Notes on a binder for a phosphoribosyltransferase surface

The most distinctive residue in this site is an aspartate, the one acid on a helix that also carries two arginines in a row. Around this charged spot the surface turns greasy, with alanines, a valine and an isoleucine on the helix and a leucine and a phenylalanine on the neighboring strands. The target is a phosphoribosyltransferase domain-containing protein from Pseudomonadota, and the binder is a 64-residue minibinder. Every structure and every outcome below was computed, not measured.

Target sequence: MMKPLYSAEAIAARVHDLGDALNRQFKGEQMVHTVVTMNGAAVFAADLIRRISTPQTLHFTGGSYFQGAIKQEVAMNPETLPSNFNQAPVLVIEDILDSGNAIRQLRQILSDRGAGPITVVTLFKRVGSPSVADHAAFSLPRELFVVGYGLDMDGRYRELPGIYTFENTVMTGQTGRC

Starting design of the binder: QEDDEDLDEAIQGVIKYGDLKAMTVEQFHRLVERAKKNPKYSKDVVYFLAVLYLRHAAEREAEQ

Here is the predicted structure of the unmutated complex.
Amino acid sequence: MMKPLYSAEAIAARVHDLGDALNRQFKGEQMVHTVVTMNGAAVFAADLIRRISTPQTLHFTGGSYFQGAIKQEVAMNPETLPSNFNQAPVLVIEDILDSGNAIRQLRQILSDRGAGPITVVTLFKRVGSPSVADHAAFSLPRELFVVGYGLDMDGRYRELPGIYTFENTVMTGQTGRC
Amino acid sequence: QEDDEDLDEAIQGVIKYGDLKAMTVEQFHRLVERAKKNPKYSKDVVYFLAVLYLRHAAEREAEQ
Repeated sequence: MMKPLYSAEAIAARVHDLGDALNRQFKGEQMVHTVVTMNGAAVFAADLIRRISTPQTLHFTGGSYFQGAIKQEVAMNPETLPSNFNQAPVLVIEDILDSGNAIRQLRQILSDRGAGPITVVTLFKRVGSPSVADHAAFSLPRELFVVGYGLDMDGRYRELPGIYTFENTVMTGQTGRC
Repeated sequence: QEDDEDLDEAIQGVIKYGDLKAMTVEQFHRLVERAKKNPKYSKDVVYFLAVLYLRHAAEREAEQ
């Protein structure tokens, strides 16, 4: 049975605070390149970008590991990103920081493509994860499996307005994103 | 090319918030259909535009 973890109201309050922080950070910038990792971050990103006053361009990346049919870790798809950011600031919006490998890889790609300051914001940071995100809305216990607010299980539950967990789901060696 | 400029301007207006408030469901549907036909815009872009619209509309309704 699903149990509520974060209400829609709690999420909205954190998104509001994050938006305020980002507006202070980007004050005076002409524009920001916003990179959304799809699909788990879509709802979070849609809510967050609407609170940012600085003009934005949107870019989308994410997906499975690139080794053909063999999944190993989340891979970045660099063809969806501009070839040159011209020293402009970049905002990266992720769903869950776990190993940090995807974030480190993305930071390197962005830096190699001439990004200015890179800011990484995640909806969740798992306890014990490396310090590679600049902001996180919430912390998650190790390996707690969550759904809702864009996060899915087998394509289900993305539409739920809050975040839910399943009783005892994480305790049994569940793997993968989200 | 003029269609591409108009489409780009409409998508930027959606991102800037204010033009989304002015769009009817029918206008948004047409925007999404145009984006689906343009190879510049992926399925991810179309999906995100739909999510963005729905989240904006829900926030407006809750604030009333």

On the target, the aspartate is D47 and the arginines are R50 and R51. The binder covered them mostly with its helix 3. There F48 sat in a pocket formed by M38, A42, A45, A46, I49, L58 and F60, while R55 paired with D47 and E59 paired with R50 and R51. Helix 1 added I15, against L58, and Y17, against R50. Each design below changed the running best, and its mutations were kept only if it was predicted to do better.

The first design combined four helix 3 mutations: F48Q, L52M, R55Y and E59M. F48 filled the greasy pocket, L52 lay on A46, I49 and R50, R55 held D47 and touched V43, and E59 bridged R50 and R51. Checked in silico, the set looked like a severe downgrade, and the running best stayed as it was. No trustworthy pose came out, so the new contacts are unknown. The set removed both salt-bridging side chains and put a polar one in the pocket, a likely but unseparated mix of causes.

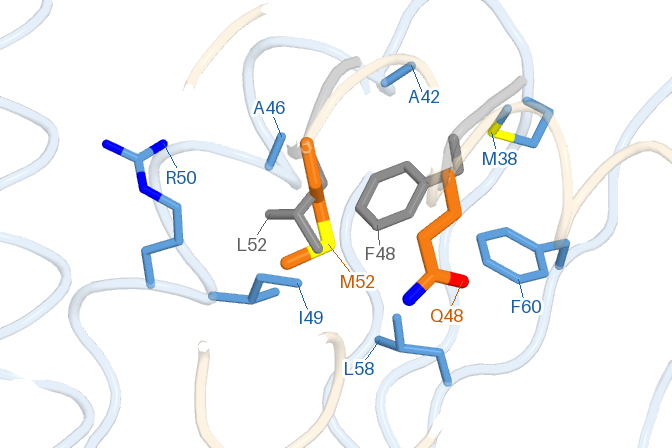
Close-up of F48Q and L52M laid onto the earlier pose, with the old side chains gray, the new ones orange and target residues including M38, A46, I49 and F60 blue. Each close-up shows one of several predicted models, with close polar atoms joined by dashes; the description keeps to bonds found in a majority of the models.

The second design paired V45L with R55Y. V45 rested on F60 of the target, and R55 made its salt bridge to D47 while packing on V43. This yielded a binder predicted to grip the target far less firmly than the running best, which was kept. The model did not settle on a pose. Tyrosine carries no positive charge for D47, which may have mattered, though V45L could have contributed.

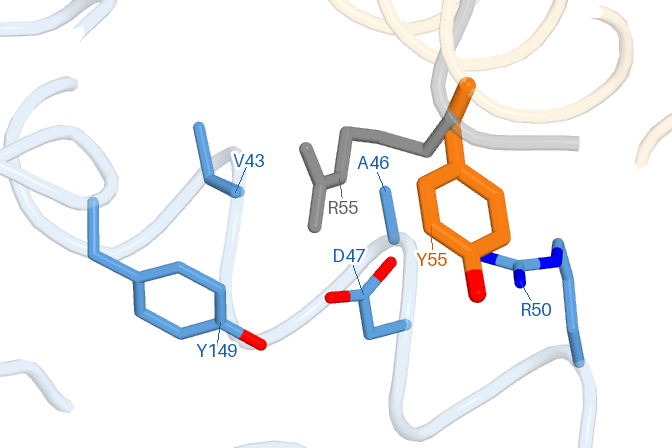
Close-up of R55Y laid onto the earlier pose, near V43, A46, D47, R50 and Y149 of the target.

The third design carried V45Y, L52Y, H56L and E59Y. V45 touched F60, L52 covered A46, I49 and R50, H56 only grazed R50, and E59 bridged R50 and R51. Relative to the running best, the four together seemed to strongly disfavor the predicted complex, so none was carried forward. Again there was no reliable interface to read. Three bulky rings in place of smaller or charged side chains may have crowded the site, but the mutations cannot be told apart.

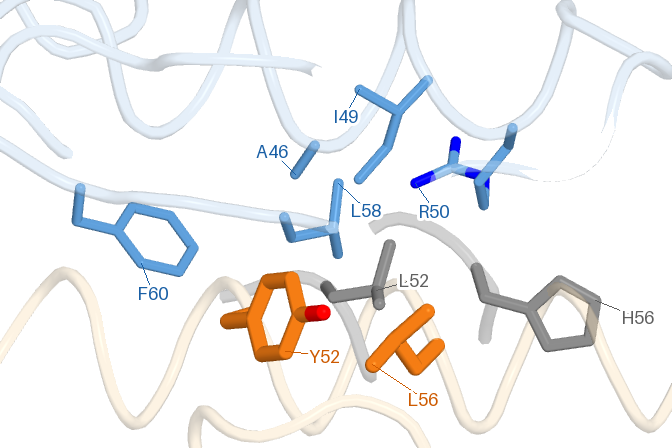
Close-up of L52Y and H56L, with A46, I49, R50, L58 and F60 of the target.

The fourth design made a single change, R55D, at the position that paired with D47 and packed on V43. Taken on its own, R55D appeared to disfavor binding by a wide margin in the prediction, and R55 stayed. The new side chain's contacts could not be placed with confidence. The likely reason is charge: an aspartate here would face the target's own aspartate, turning attraction into repulsion.

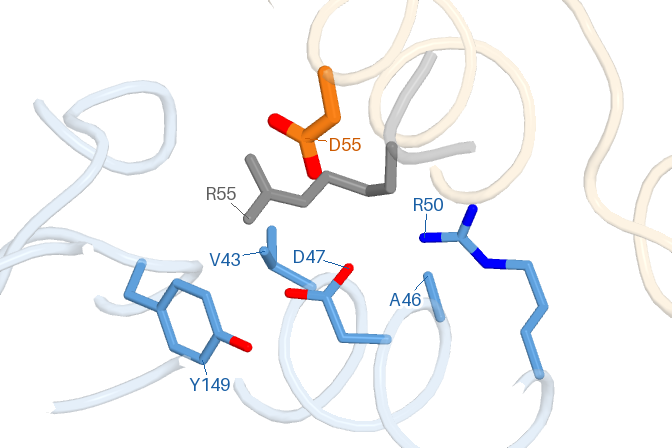
Close-up of R55D, with V43, A46, D47, R50 and Y149 of the target.

The fifth design tested F48Q alone. F48 was the binder's most deeply engaged side chain, touching M38, A42, A45, A46, I49, L58 and F60. Checked in silico, F48Q looked like a large downgrade, so the phenylalanine stayed. No dependable pose was found. Glutamine is polar and has no aromatic ring, a poor match for a pocket lined with nonpolar side chains.

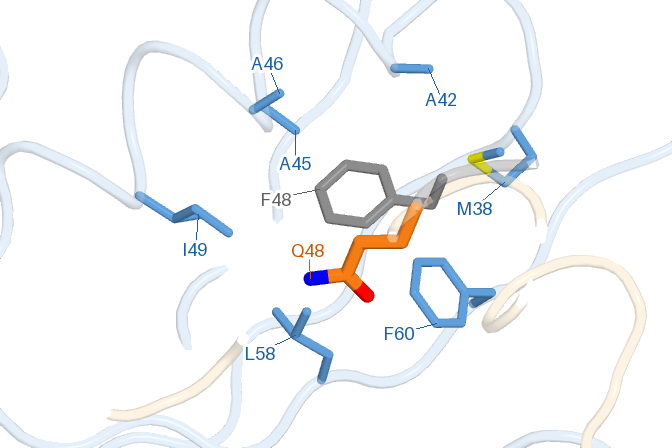
Close-up of F48Q laid onto the earlier pose, with M38, A42, A45, A46, I49, L58 and F60 of the target.

The sixth design joined I15L, A22S, D44F and E59D. I15 lay on L58, A22 sat in a loop without steady target contact, D44 touched M38, and E59 bridged R50 and R51. This yielded a binder predicted to grip the target less firmly than the running best, a plain loss rather than a collapse, and all four were dropped. The pose was too uncertain to show why. E59D kept the negative charge on a shorter side chain, but no single mutation can be blamed.

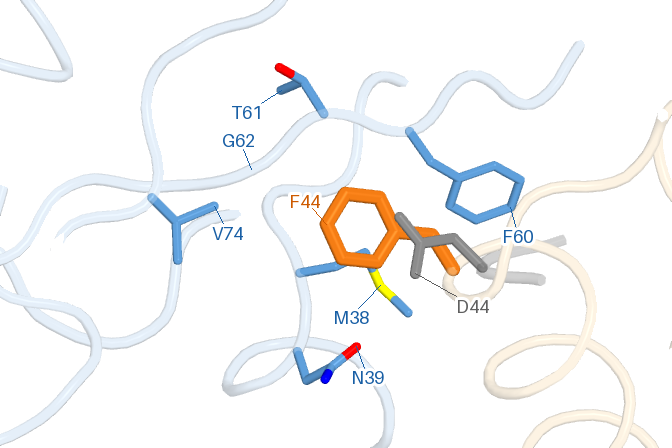
Close-up of D44F, near M38, N39, F60, T61, G62 and V74 of the target.

The seventh design contained D3T, Q12E, I15L and Y47F. D3 and Q12 had no steady target contact, I15 packed on L58, and Y47 lay across M38, N39 and A42. Relative to the running best, the set seemed to favor the predicted complex by a large margin, and all four mutations were carried forward. F47 kept the contacts of Y47. L15 now packed on F60, and its backbone hydrogen-bonded with that of L58. The backbones of K16, Y17 and G18 also gained hydrogen bonds, to T57 for K16 and to Q56 for the other two, while F48 lost its contact with L58. This new run of backbone bonds is a plausible source of the gain, though which mutation brought it about is unresolved.

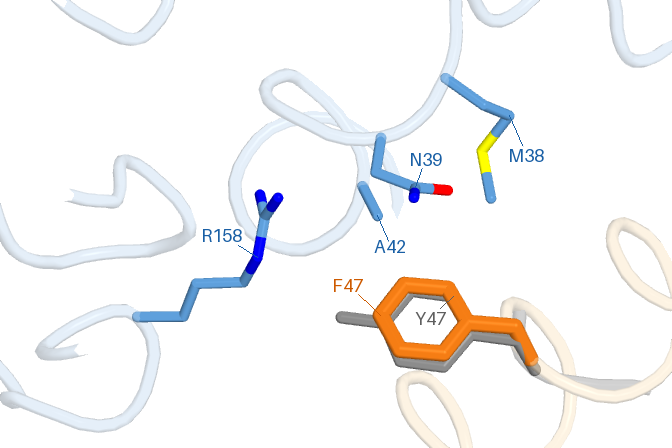
Close-up of Y47F, with M38, N39, A42 and R158 of the target.

The eighth design changed one loop residue, L20I. L20 packed on I49 and R50 of the target. Taken on its own, L20I appeared to favor binding in the prediction, a clear gain, and it joined the running best. I20 touched the same two residues, so the contact list doesn't explain the improvement. A branched side chain of equal size may simply have fitted slightly better.

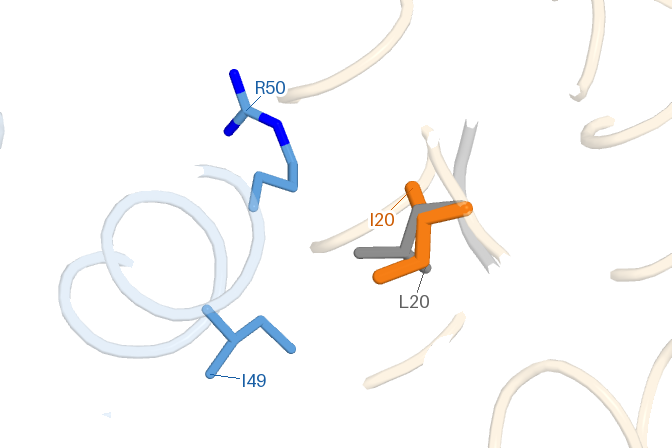
Close-up of L20I, with I49 and R50 of the target.

The ninth design brought together V14G, L15G, I20V and R55F. V14 skimmed Q56 and L58, L15 packed on F60 and paired its backbone with L58, and I20 covered I49 and R50. R55 held D47 and packed on V43, A46 and D47, with R50's like charge nearby. Checked in silico, the combination looked like a drastic downgrade and was discarded. Its interface could not be modelled reliably. Two glycines removed greasy side chains and R55F removed the charge facing D47, so several losses may have added up.

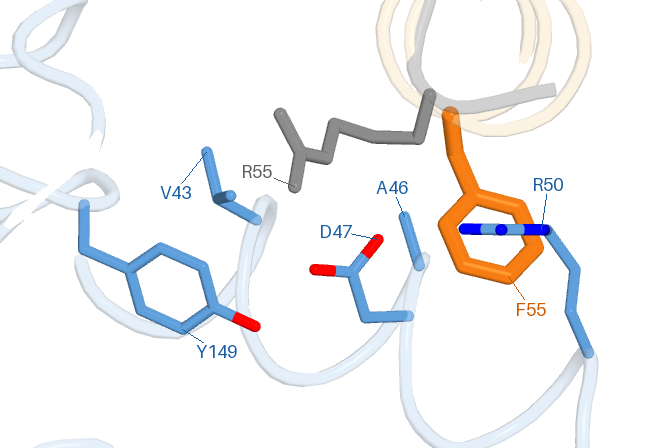
Close-up of R55F laid onto the earlier pose, with V43, A46, D47, R50 and Y149 of the target.

The tenth design combined G18P, F28M, D44A and F47Y. G18 shared a backbone hydrogen bond with Q56, F28 in helix 2 had no steady target contact, D44 lightly touched M38, N39 and F60, and F47 packed on M38 and N39. This yielded a binder predicted to grip the target far less firmly than the running best, which was left unchanged. No clear pose emerged. Proline restricts the backbone and may have disturbed the bond at G18, but the other three mutations cloud that reading.

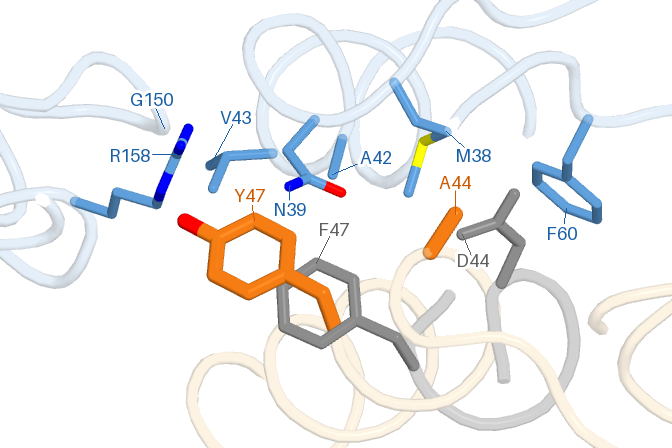
Close-up of F47Y and D44A, near M38, N39, A42, V43, F60, G150 and R158 of the target.

The eleventh design carried K16R and Y17W on helix 1. Both residues worked through their backbones, K16 bonding to T57 and Y17 pairing with Q56. Relative to the running best, the pair seemed to disfavor the predicted complex, a plain loss, and K16 and Y17 were retained. Here the model did show an interface: both backbone bonds survived, W17 gained packing on P55, and F47 touched A42. The contacts therefore don't account for the loss, a reminder that more contacts need not mean a better prediction.

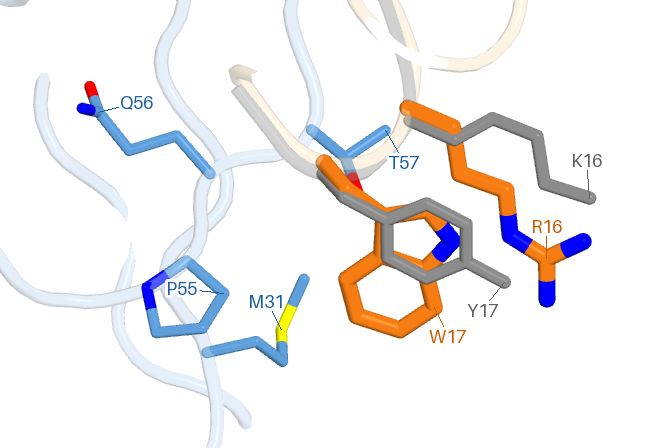
Close-up of Y17W and K16R, with M31, P55, Q56 and T57 of the target.

The twelfth design combined A10L in helix 1 with L31V in helix 2. Neither residue had steady contact with the target. Taken as a pair, the two mutations appeared to favor binding in the prediction, a clear gain, and both entered the running best. L10 and V31 didn't reach the target either. The benefit may have come indirectly, through packing within the binder, but the contacts can't confirm it.

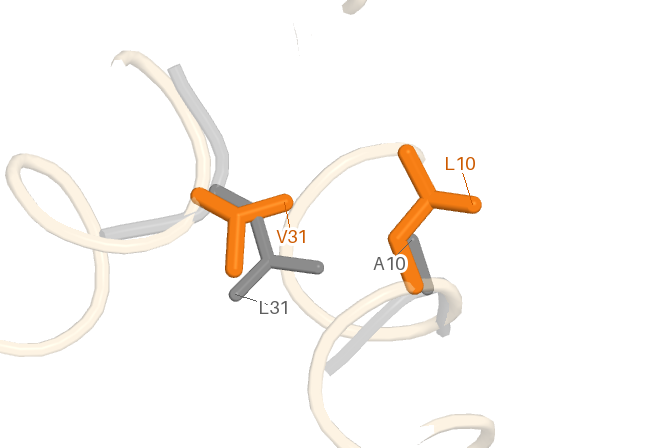
Close-up of A10L and L31V, with no target residue close enough to be drawn.

The thirteenth design made one loop mutation, K21M. K21 only brushed R50 of the target. Checked in silico, K21M looked like a major downgrade, and the lysine stayed. M21 had no steady target contact. So slight a contact, between two positive side chains, does not explain so large a drop, and the cause remains open.

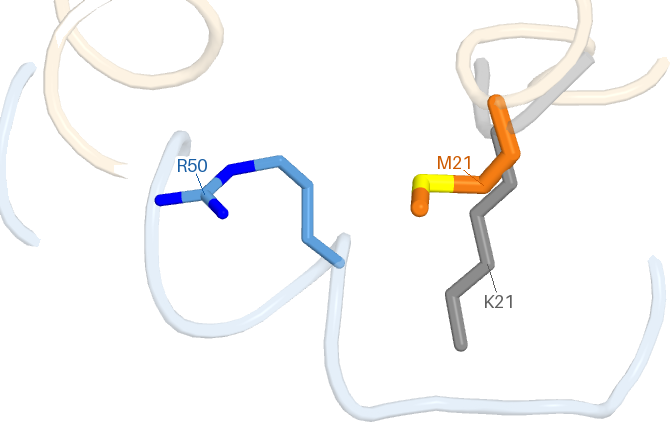
Close-up of K21M, with R50 of the target.

The fourteenth design tested F48L alone. In the running best, F48 packed on V36, M38, A42, A45, A46, I49 and F60. F48L yielded a binder predicted to grip the target far less firmly, and F48 stayed. The variant gave no firm pose. Leucine is greasy but smaller and not aromatic, so it probably filled the pocket less well.

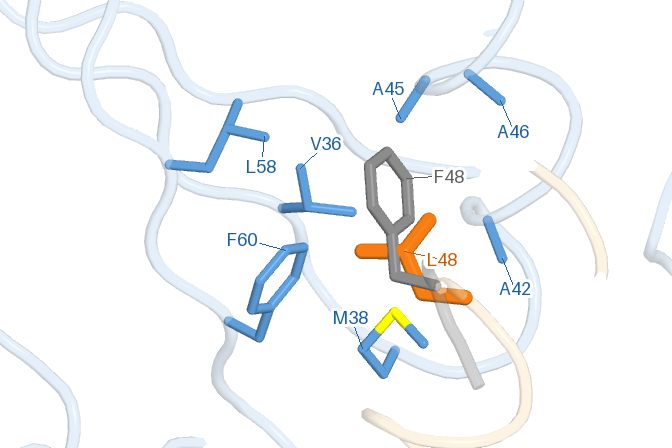
Close-up of F48L, with V36, M38, A42, A45, A46, L58 and F60 of the target.

The fifteenth design paired F48W with V51M. F48 occupied the same pocket, and V51 packed on A42 and V43. Relative to the running best, the two together seemed to strongly disfavor the predicted complex, and neither was kept. The new contacts stayed unresolved. Both replacements are larger than the originals, so crowding is a fair guess, without showing which one mattered more.

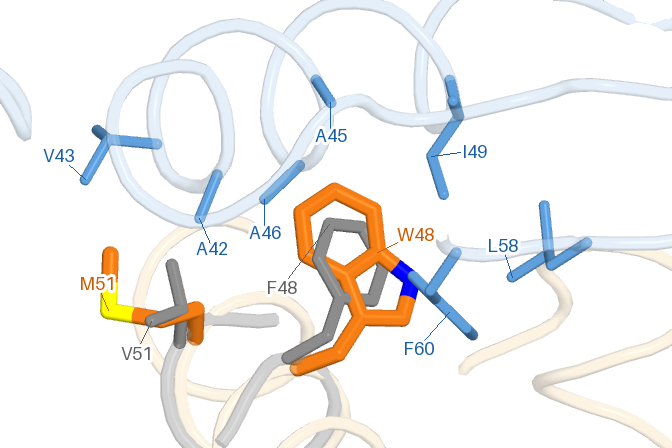
Close-up of F48W and V51M laid onto the earlier pose, with A42, V43, A45, A46, I49, L58 and F60 of the target.

The sixteenth design joined L15Y and R55N. L15 packed on F60 and paired its backbone with L58, while R55 bridged to D47 and packed on V43 and A46. Taken as a pair, they appeared to disfavor binding heavily in the prediction, so both original residues remained. No pose could be trusted. Asparagine is neutral and shorter than arginine, which would cost the salt bridge, but L15Y may share the blame.

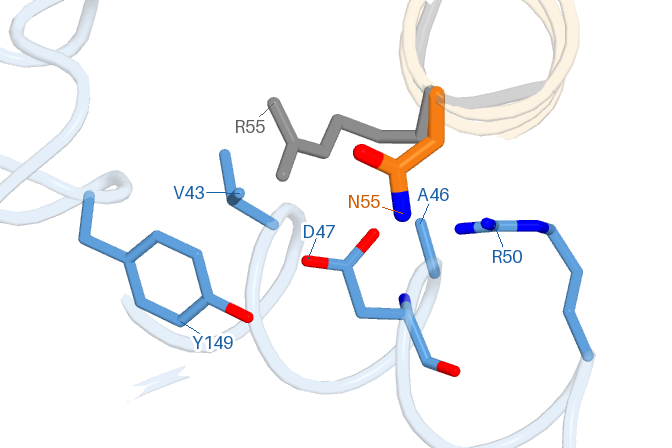
Close-up of R55N laid onto the earlier pose, with V43, A46, D47, R50 and Y149 of the target.

The seventeenth design tried F48V alone, at the side chain touching V36, M38, A42, A45, A46, I49 and F60. Checked in silico, F48V looked like a steep downgrade, and the running best held. Its pose was again unreliable. Valine is nonpolar but much smaller than phenylalanine, so it likely left part of the pocket empty.

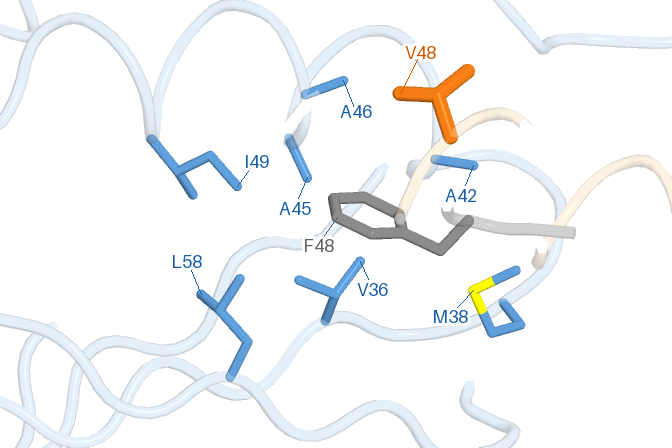
Close-up of F48V, with V36, M38, A42, A45, A46, I49 and L58 of the target.

The eighteenth design combined L15I, Y17I, F47W and E59R. L15 packed on F60 and paired with L58, Y17 paired with Q56, F47 covered M38, N39 and A42, and E59 bridged R50 and R51. This yielded a binder predicted to grip the target far less firmly than the running best, and none was adopted. The model offered no settled interface. E59R placed a positive charge where the target already has two, a likely but not isolated cause.

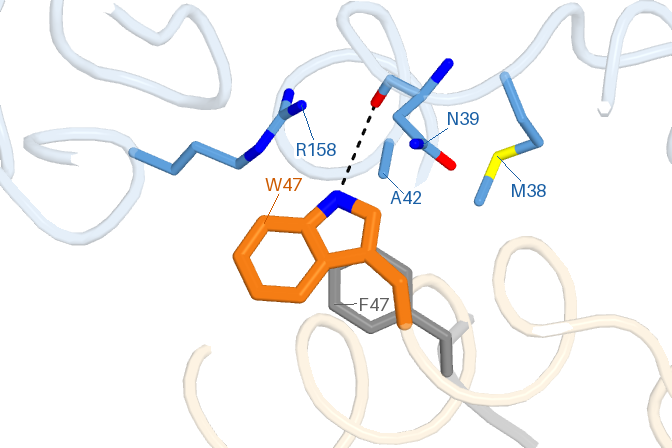
Close-up of F47W, with M38, N39, A42 and R158 of the target.

The overall best was therefore the twelfth design, carrying D3T, A10L, Q12E, I15L, L20I, L31V and Y47F, and predicted to bind far better than the start.

Final design of the binder: QETDEDLDELIEGVLKYGDIKAMTVEQFHRVVERAKKNPKYSKDVVFFLAVLYLRHAAEREAEQ

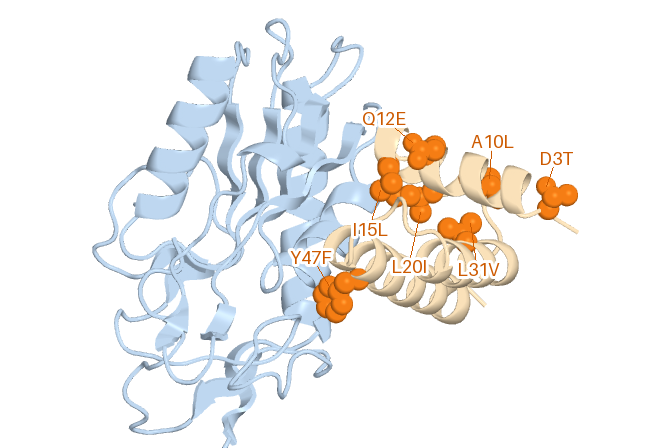
The whole final complex, with the target pale blue, the binder pale orange and the side chains that differ from the start shown as orange spheres.

What does this target want from a binder? The predictions speak most clearly at F48. Its pocket favored phenylalanine: glutamine, leucine and valine each failed alone, and tryptophan failed alongside V51M. Facing D47, they favored a positive side chain. R55D failed alone, and the neutral replacements failed only in company. A negative side chain at position 59 suits R50 and R51, and every design that changed E59 did worse, though always with other mutations present.

Along the target strand from Q56 to L58, the predictions favored a segment, L15 to G18, that bonds through its backbone, with L15 also packing on F60. Isoleucine at position 20 did better than leucine against I49 and R50. F47 suited M38, N39 and A42 within a successful set, but its own share is unproven. K21 is best left alone, even though its contacts don't say why. What to avoid is a polar or undersized residue in the F48 pocket, and an acid facing D47.